Interviewer: A tryptophan stands out on one helix of the target, a tetrapyrrole methylase domain-containing protein from an unclassified Pseudonocardia. The binder is a 63-residue minibinder.

Target: MTQPVLQTTNTLVGVGVGPGDPELVTAEVADLLATAEVVFVPVTAQAETGRAERTVLYYAEAWRVDPVVVAPPGCGRAPDAAAVQVAAWFAAHPGSTAVFATSGDPSVHPVFGRLAASVRVLLGALDLRFVPGNRAVRGEAS

Starting binder: QSSIDFYKYYRKDYLKFAKMFKPSDENDIIRRIAYYIIFKKKYEKLYKKFRKKKKKKKKKKKN

Here is the predicted structure of the unmutated complex.
Amino acid sequence: MTQPVLQTTNTLVGVGVGPGDPELVTAEVADLLATAEVVFVPVTAQAETGRAERTVLYYAEAWRVDPVVVAPPGCGRAPDAAAVQVAAWFAAHPGSTAVFATSGDPSVHPVFGRLAASVRVLLGALDLRFVPGNRAVRGEAS
Amino acid sequence: QSSIDFYKYYRKDYLKFAKMFKPSDENDIIRRIAYYIIFKKKYEKLYKKFRKKKKKKKKKKKN
């Protein structure tokens, strides 16, 4: 009689928003960016605006766009500050879906992959989804 | 005043806030979560004020 839907399942969706012009994102990505409750965008420690940030701001309301400072790869003695930020968002919005924008393929993006792994450790469980952003414009070798 | 101007303000303030906390230990993680929630509530409130100002400008133009 117990429902298996007893799930405060958090979902993090990596979306590809580049490369190239903001107008070249797929309709699926544009819709996700426009409707997501939050869109996380990576920024450097120097606070440089990245291509993903510019593209996301073309589609998402600015208030829903959260910059996350990503640590350099090899600096990881403690959970990434970005992972704490994302986990905190899910703690405040249980069972919700968040988008993380990448300028490349989210399924092989090392920053997103490390972030997602750290968030999963902090939350105990996390569904991951990947939405590529450039299938129609750029053929991938397979 | 566009939503991009609000974002630039929010972004700058957030990055300054993030620098206040160094990744180090478990107690710092809990404290950072609490402060992030408070910080986000502040900017939700400010954003709602910003939207109200935008609507007022439209009404004055009509009037």

How should we read the results?

Designer: Every structure and outcome is a computational prediction, judged where the proteins meet, and none is measured. The starting binder has no reliable placement on the target.

Interviewer: What happens with I4L in the binder's first helix and R32Y in its second?

Designer: The pair comes out behind in the prediction. Neither version docks convincingly, so contacts cannot explain why.

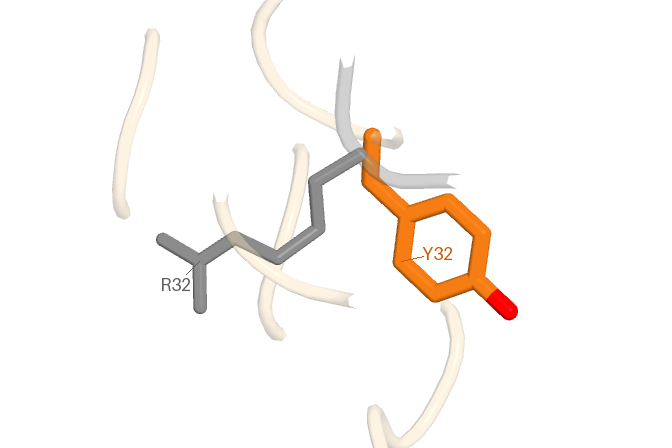
R32Y, with the old binder laid onto the new pose and no target residue near enough to draw; close-ups show old side chains gray, new ones orange and target residues blue. Here and below, any dashes link polar atoms that lie close in one sampled model; the text follows the consensus of the predictions, so the two can differ.

Interviewer: And Y7E with L15I, in the first helix?

Designer: Computed binding goes down. An aromatic ring becomes an acid and a leucine changes its branching, but the placement remains too uncertain to interpret.

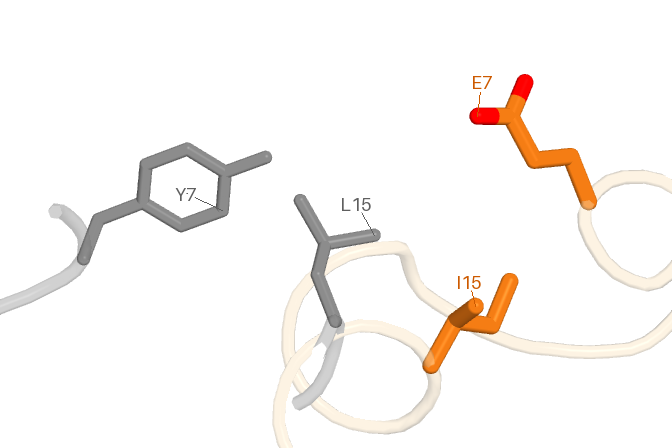
Y7E and L15I, overlaid on the new pose, with no target residue nearby.

Interviewer: K62H, near the binder's tail?

Designer: The prediction hardly moves. There is still no dependable pose, and the starting design remains the current lead.

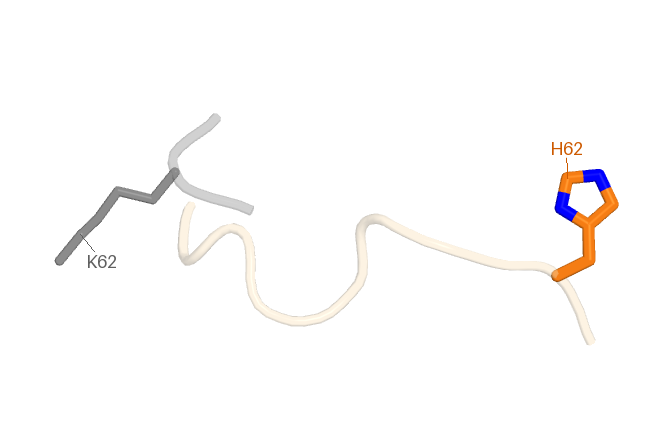
K62H, overlaid on the new pose, with no target residue nearby.

Interviewer: What about I33V in the second helix?

Designer: Predicted affinity rises, and this becomes the current lead. A pose emerges with V33 against the target's A88, A91 and A92. Those alanines offer a shallow nonpolar surface, which plausibly suits valine, one carbon smaller than isoleucine.

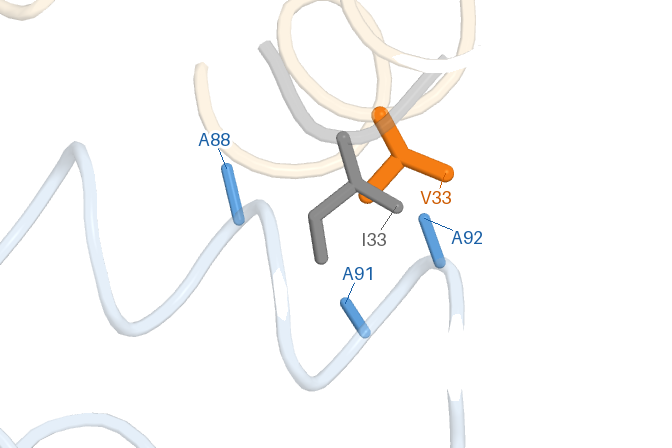
I33V, overlaid on the new pose, with target A88, A91 and A92.

Interviewer: F6S and Y10F, in the first helix?

Designer: The predicted effect is strongly negative, and the pose becomes unreliable. In the current lead, F6 rests on target A62 and Y10 hydrogen-bonds to target D66. This step removes both the ring of one and the hydroxyl of the other, so either loss could be responsible.

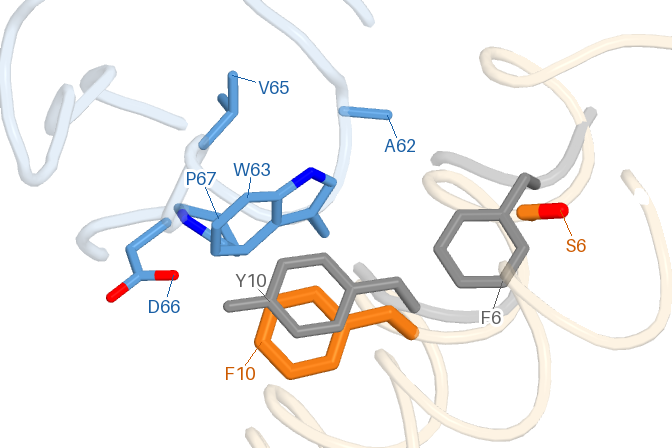
F6S and Y10F with target A62, W63 and D66.

Interviewer: F6Y and F21Y, on that same helix?

Designer: That is a poorer predicted binder. Y6 keeps target A62 and adds W63, the tryptophan, but Y21 gives up the contacts F21 makes with target V84 and Q85. The binder shifts, and V33 leaves A91 and A92. I can't separate the two added hydroxyls' effects.

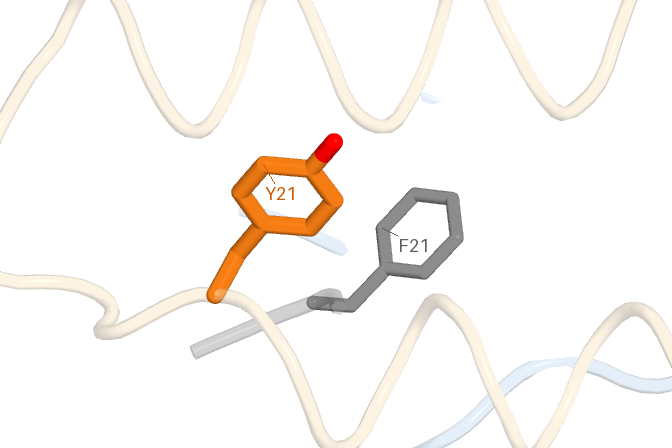
F21Y, overlaid on the new pose, with no target residue nearby.

Interviewer: How does E44V fare in the second helix?

Designer: Predicted affinity falls. E44 lies against target W63, whereas with valine no trustworthy pose remains. Perhaps the short, branched side chain reaches the ring poorly or suits the helix less well.

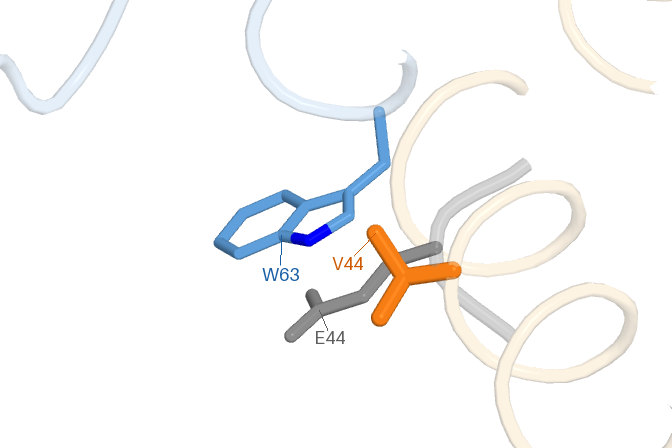
E44V with target W63.

Interviewer: S3Q, in the binder's opening loop?

Designer: Computed binding goes up sharply, so the swap joins I33V in the current lead. Serine only grazes target A62. Glutamine hydrogen-bonds to the backbone of L57, A60 and A62 and nestles against E61 and A62. Its longer reach and amide tip probably suit that turn. Binder Y10 also gains a hydrogen bond to W63's backbone.

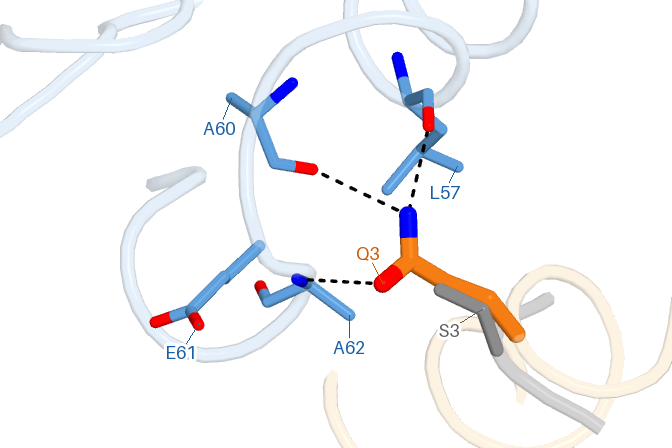
S3Q with target L57, A60, E61 and A62.

Interviewer: And Q3Y at the same position?

Designer: It comes out far behind in the prediction. A well-defined pose disappears, and glutamine's backbone bonds with it. A bulky ring with one hydroxyl seems unable to replace a flexible amide.

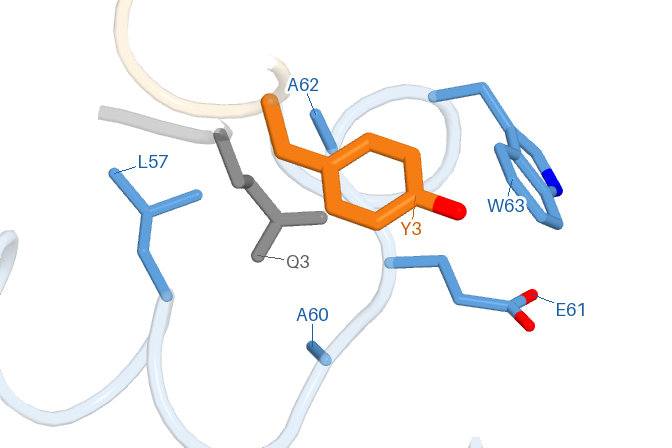
Q3Y with target L57, A60, E61 and A62.

Interviewer: Back in the second helix, E44L?

Designer: Computed binding is about level, so E44 stays. Leucine leans on target W63 just as glutamate does. Together with the valine result on the earlier lead, that suggests length or shape matters more here than charge.

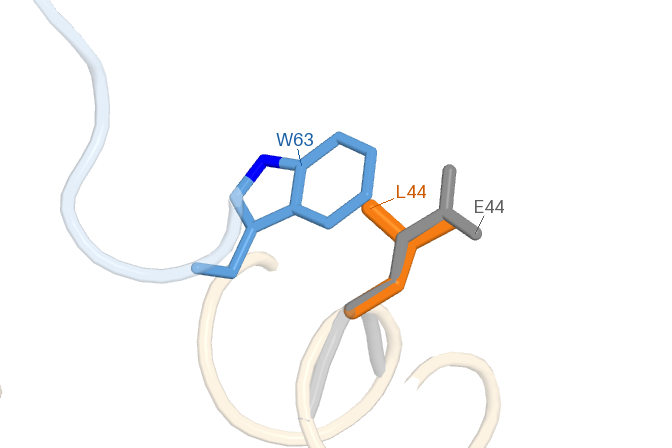
E44L with target W63.

Interviewer: V33A with Y47G, both in that helix?

Designer: Predicted affinity falls steeply. A33 only skims target V84 and A88, replacing valine's contact with three alanines. Y47 covers target E61, A62 and W63, while glycine scarcely reaches W63. Binder Q3 also loses its bonds to L57 and A60. Both swaps remove packing surface, and either may contribute.

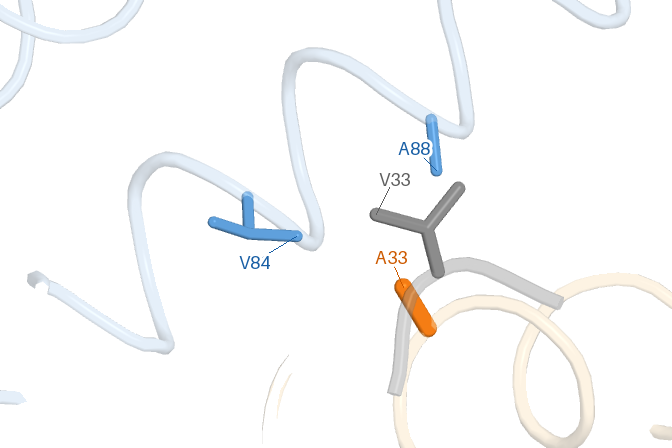
V33A, overlaid on the new pose, with target V84 and A88.

Interviewer: K22I, in the loop between the helices, together with R32Y?

Designer: This is a better predicted binder, and both swaps enter the current lead. K22 has no stable partner, but I22 settles against target A81 and Q85. Y32 keeps A88, gives up V84, and trades arginine's hydrogen bond to Q85 for packing. Broader nonpolar coverage of that helix may help, though neither swap is isolated. R32Y's earlier loss came alongside I4L, in a binder lacking a reliable pose.

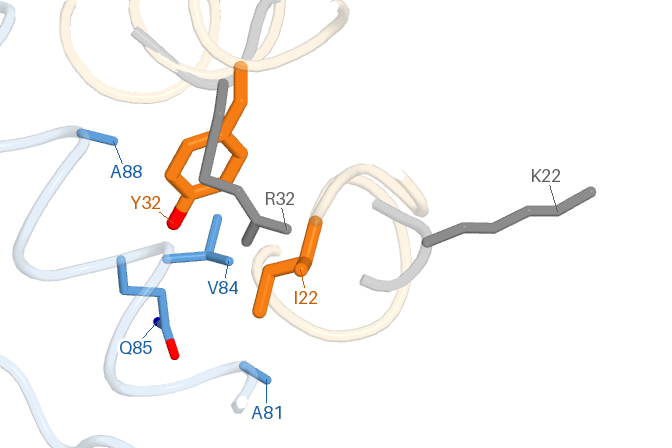
K22I and R32Y with target A81, V84, Q85 and A88.

Interviewer: L15F in the first helix, with K40R in the second?

Designer: The predicted effect is large and negative. F15 exchanges leucine's contact with target P67 for V43, A47 and V69. R40 retains lysine's salt bridge to D66 and bond to W63's backbone, adding one to V65, but stops packing against W63. The binder moves, and Q3 loses its bonds to L57 and A60. The larger side chains may together displace it.

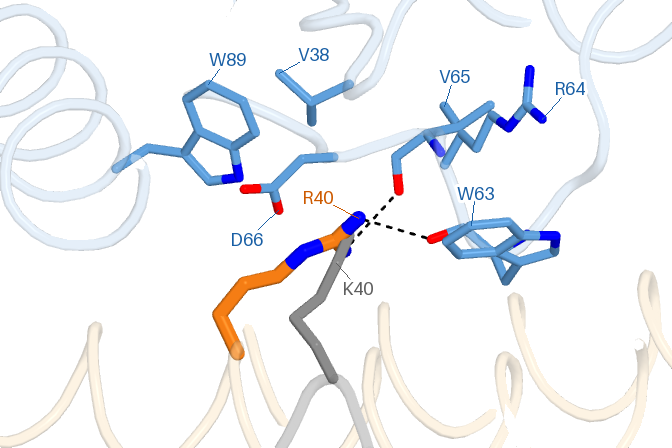
K40R with target W63, V65 and D66.

Interviewer: What does Y10K do in the first helix?

Designer: Computed binding drops a long way. Y10 hydrogen-bonds to target D66 and the backbone of W63 and V65, and packs against those last two. Lysine keeps the backbone bonds, adds one to A62 and forms a salt bridge with D66, but loses that packing. The pose shifts, again breaking Q3's bonds to L57 and A60. Charge apparently cannot substitute for the ring.

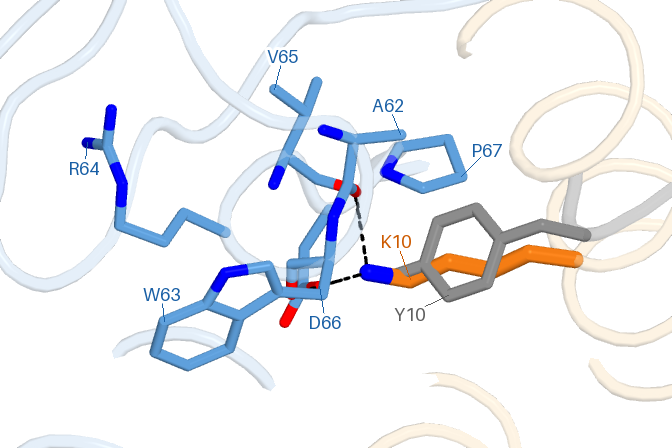
Y10K with target A62, W63, V65 and D66.

Interviewer: A18L, further along that helix?

Designer: The prediction is essentially unchanged, and A18 stays. Leucine makes fuller contact with target Q85 than alanine, while binder Y32 loses its own contact there. The two may cancel out.

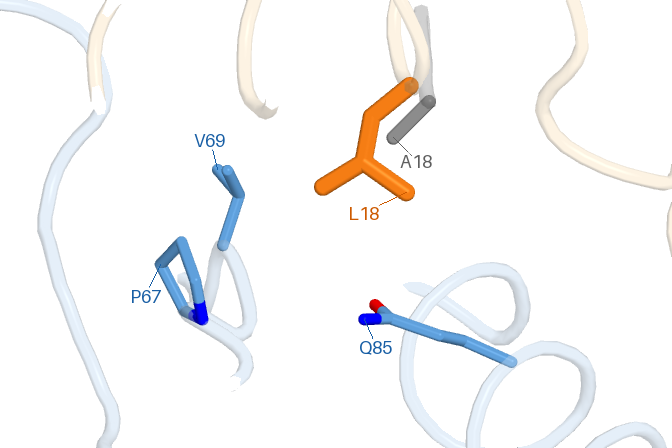
A18L with target P67, V69 and Q85.

Interviewer: Y10K combined with E44K?

Designer: That is a much poorer predicted binder. K44 still rests on target W63, while K10 again gains the D66 salt bridge and loses tyrosine's packing. Y10K alone already brings a large drop, so this says little about K44.

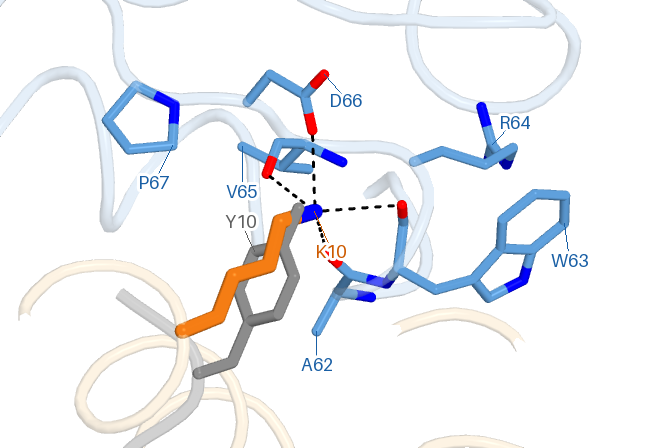
Y10K with target A62, W63, V65 and D66.

Interviewer: And K40R by itself?

Designer: Predicted affinity falls heavily. The D66 salt bridge and W63 backbone bond survive, but the side chain packs against D66 instead of W63. Binder F6 and Y7 both leave target A62. Arginine's broad tip probably fits less well than lysine's compact one, and the earlier pair's drop need not depend on L15F.

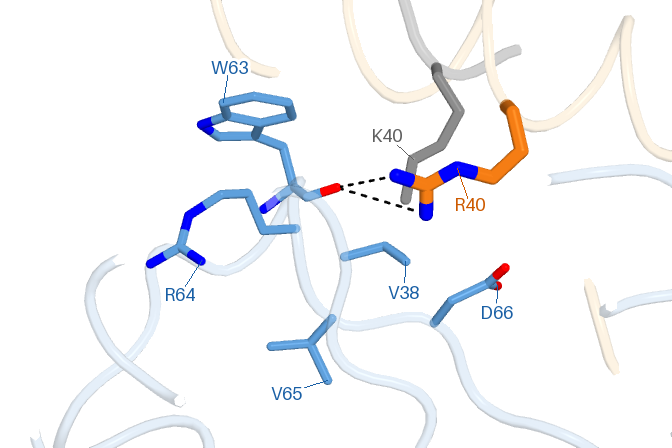
K40R with target W63, V65 and D66.

Interviewer: Which design is best overall?

Designer: The one carrying S3Q, K22I, R32Y and I33V. It comes out far ahead of the start in the prediction, with a confidently modelled interface.

Final binder: QSQIDFYKYYRKDYLKFAKMFIPSDENDIIRYVAYYIIFKKKYEKLYKKFRKKKKKKKKKKKN

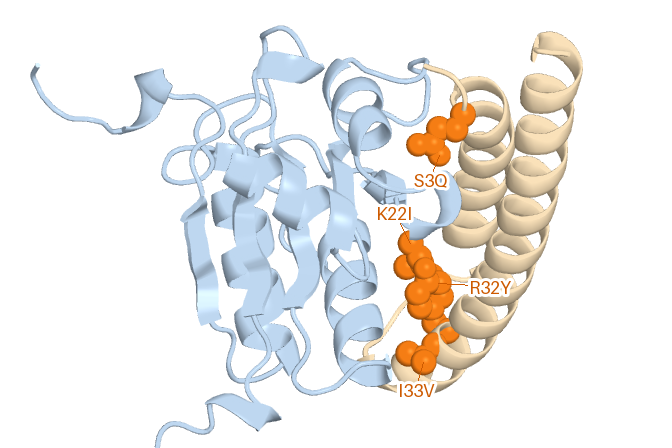
The final complex, target pale blue and binder pale orange, with side chains that differ from the start as orange spheres.

Interviewer: So what does this target want?

Designer: Around target W63 and D66, the predictions favor side chains that combine packing with polar bonds: tyrosine at binder position 10 and lysine at 40. Binder Y14 and Y36 also hydrogen-bond to D66, while Y47 and a long side chain at 44, glutamate or leucine, cover W63. The target's backbone from L57 to A62 suits glutamine at binder position 3. The target helix from A81 to A92 suits nonpolar packing, with valine at 33 and, as a pair, isoleucine at 22 and tyrosine at 32.

The predictions disfavor tyrosine at 3, lysine at 10, arginine at 40, valine at 44, and shrinking 33 and 47 together. New contacts can also mislead, since several swaps gain them while weakening Q3's hold on the target's backbone.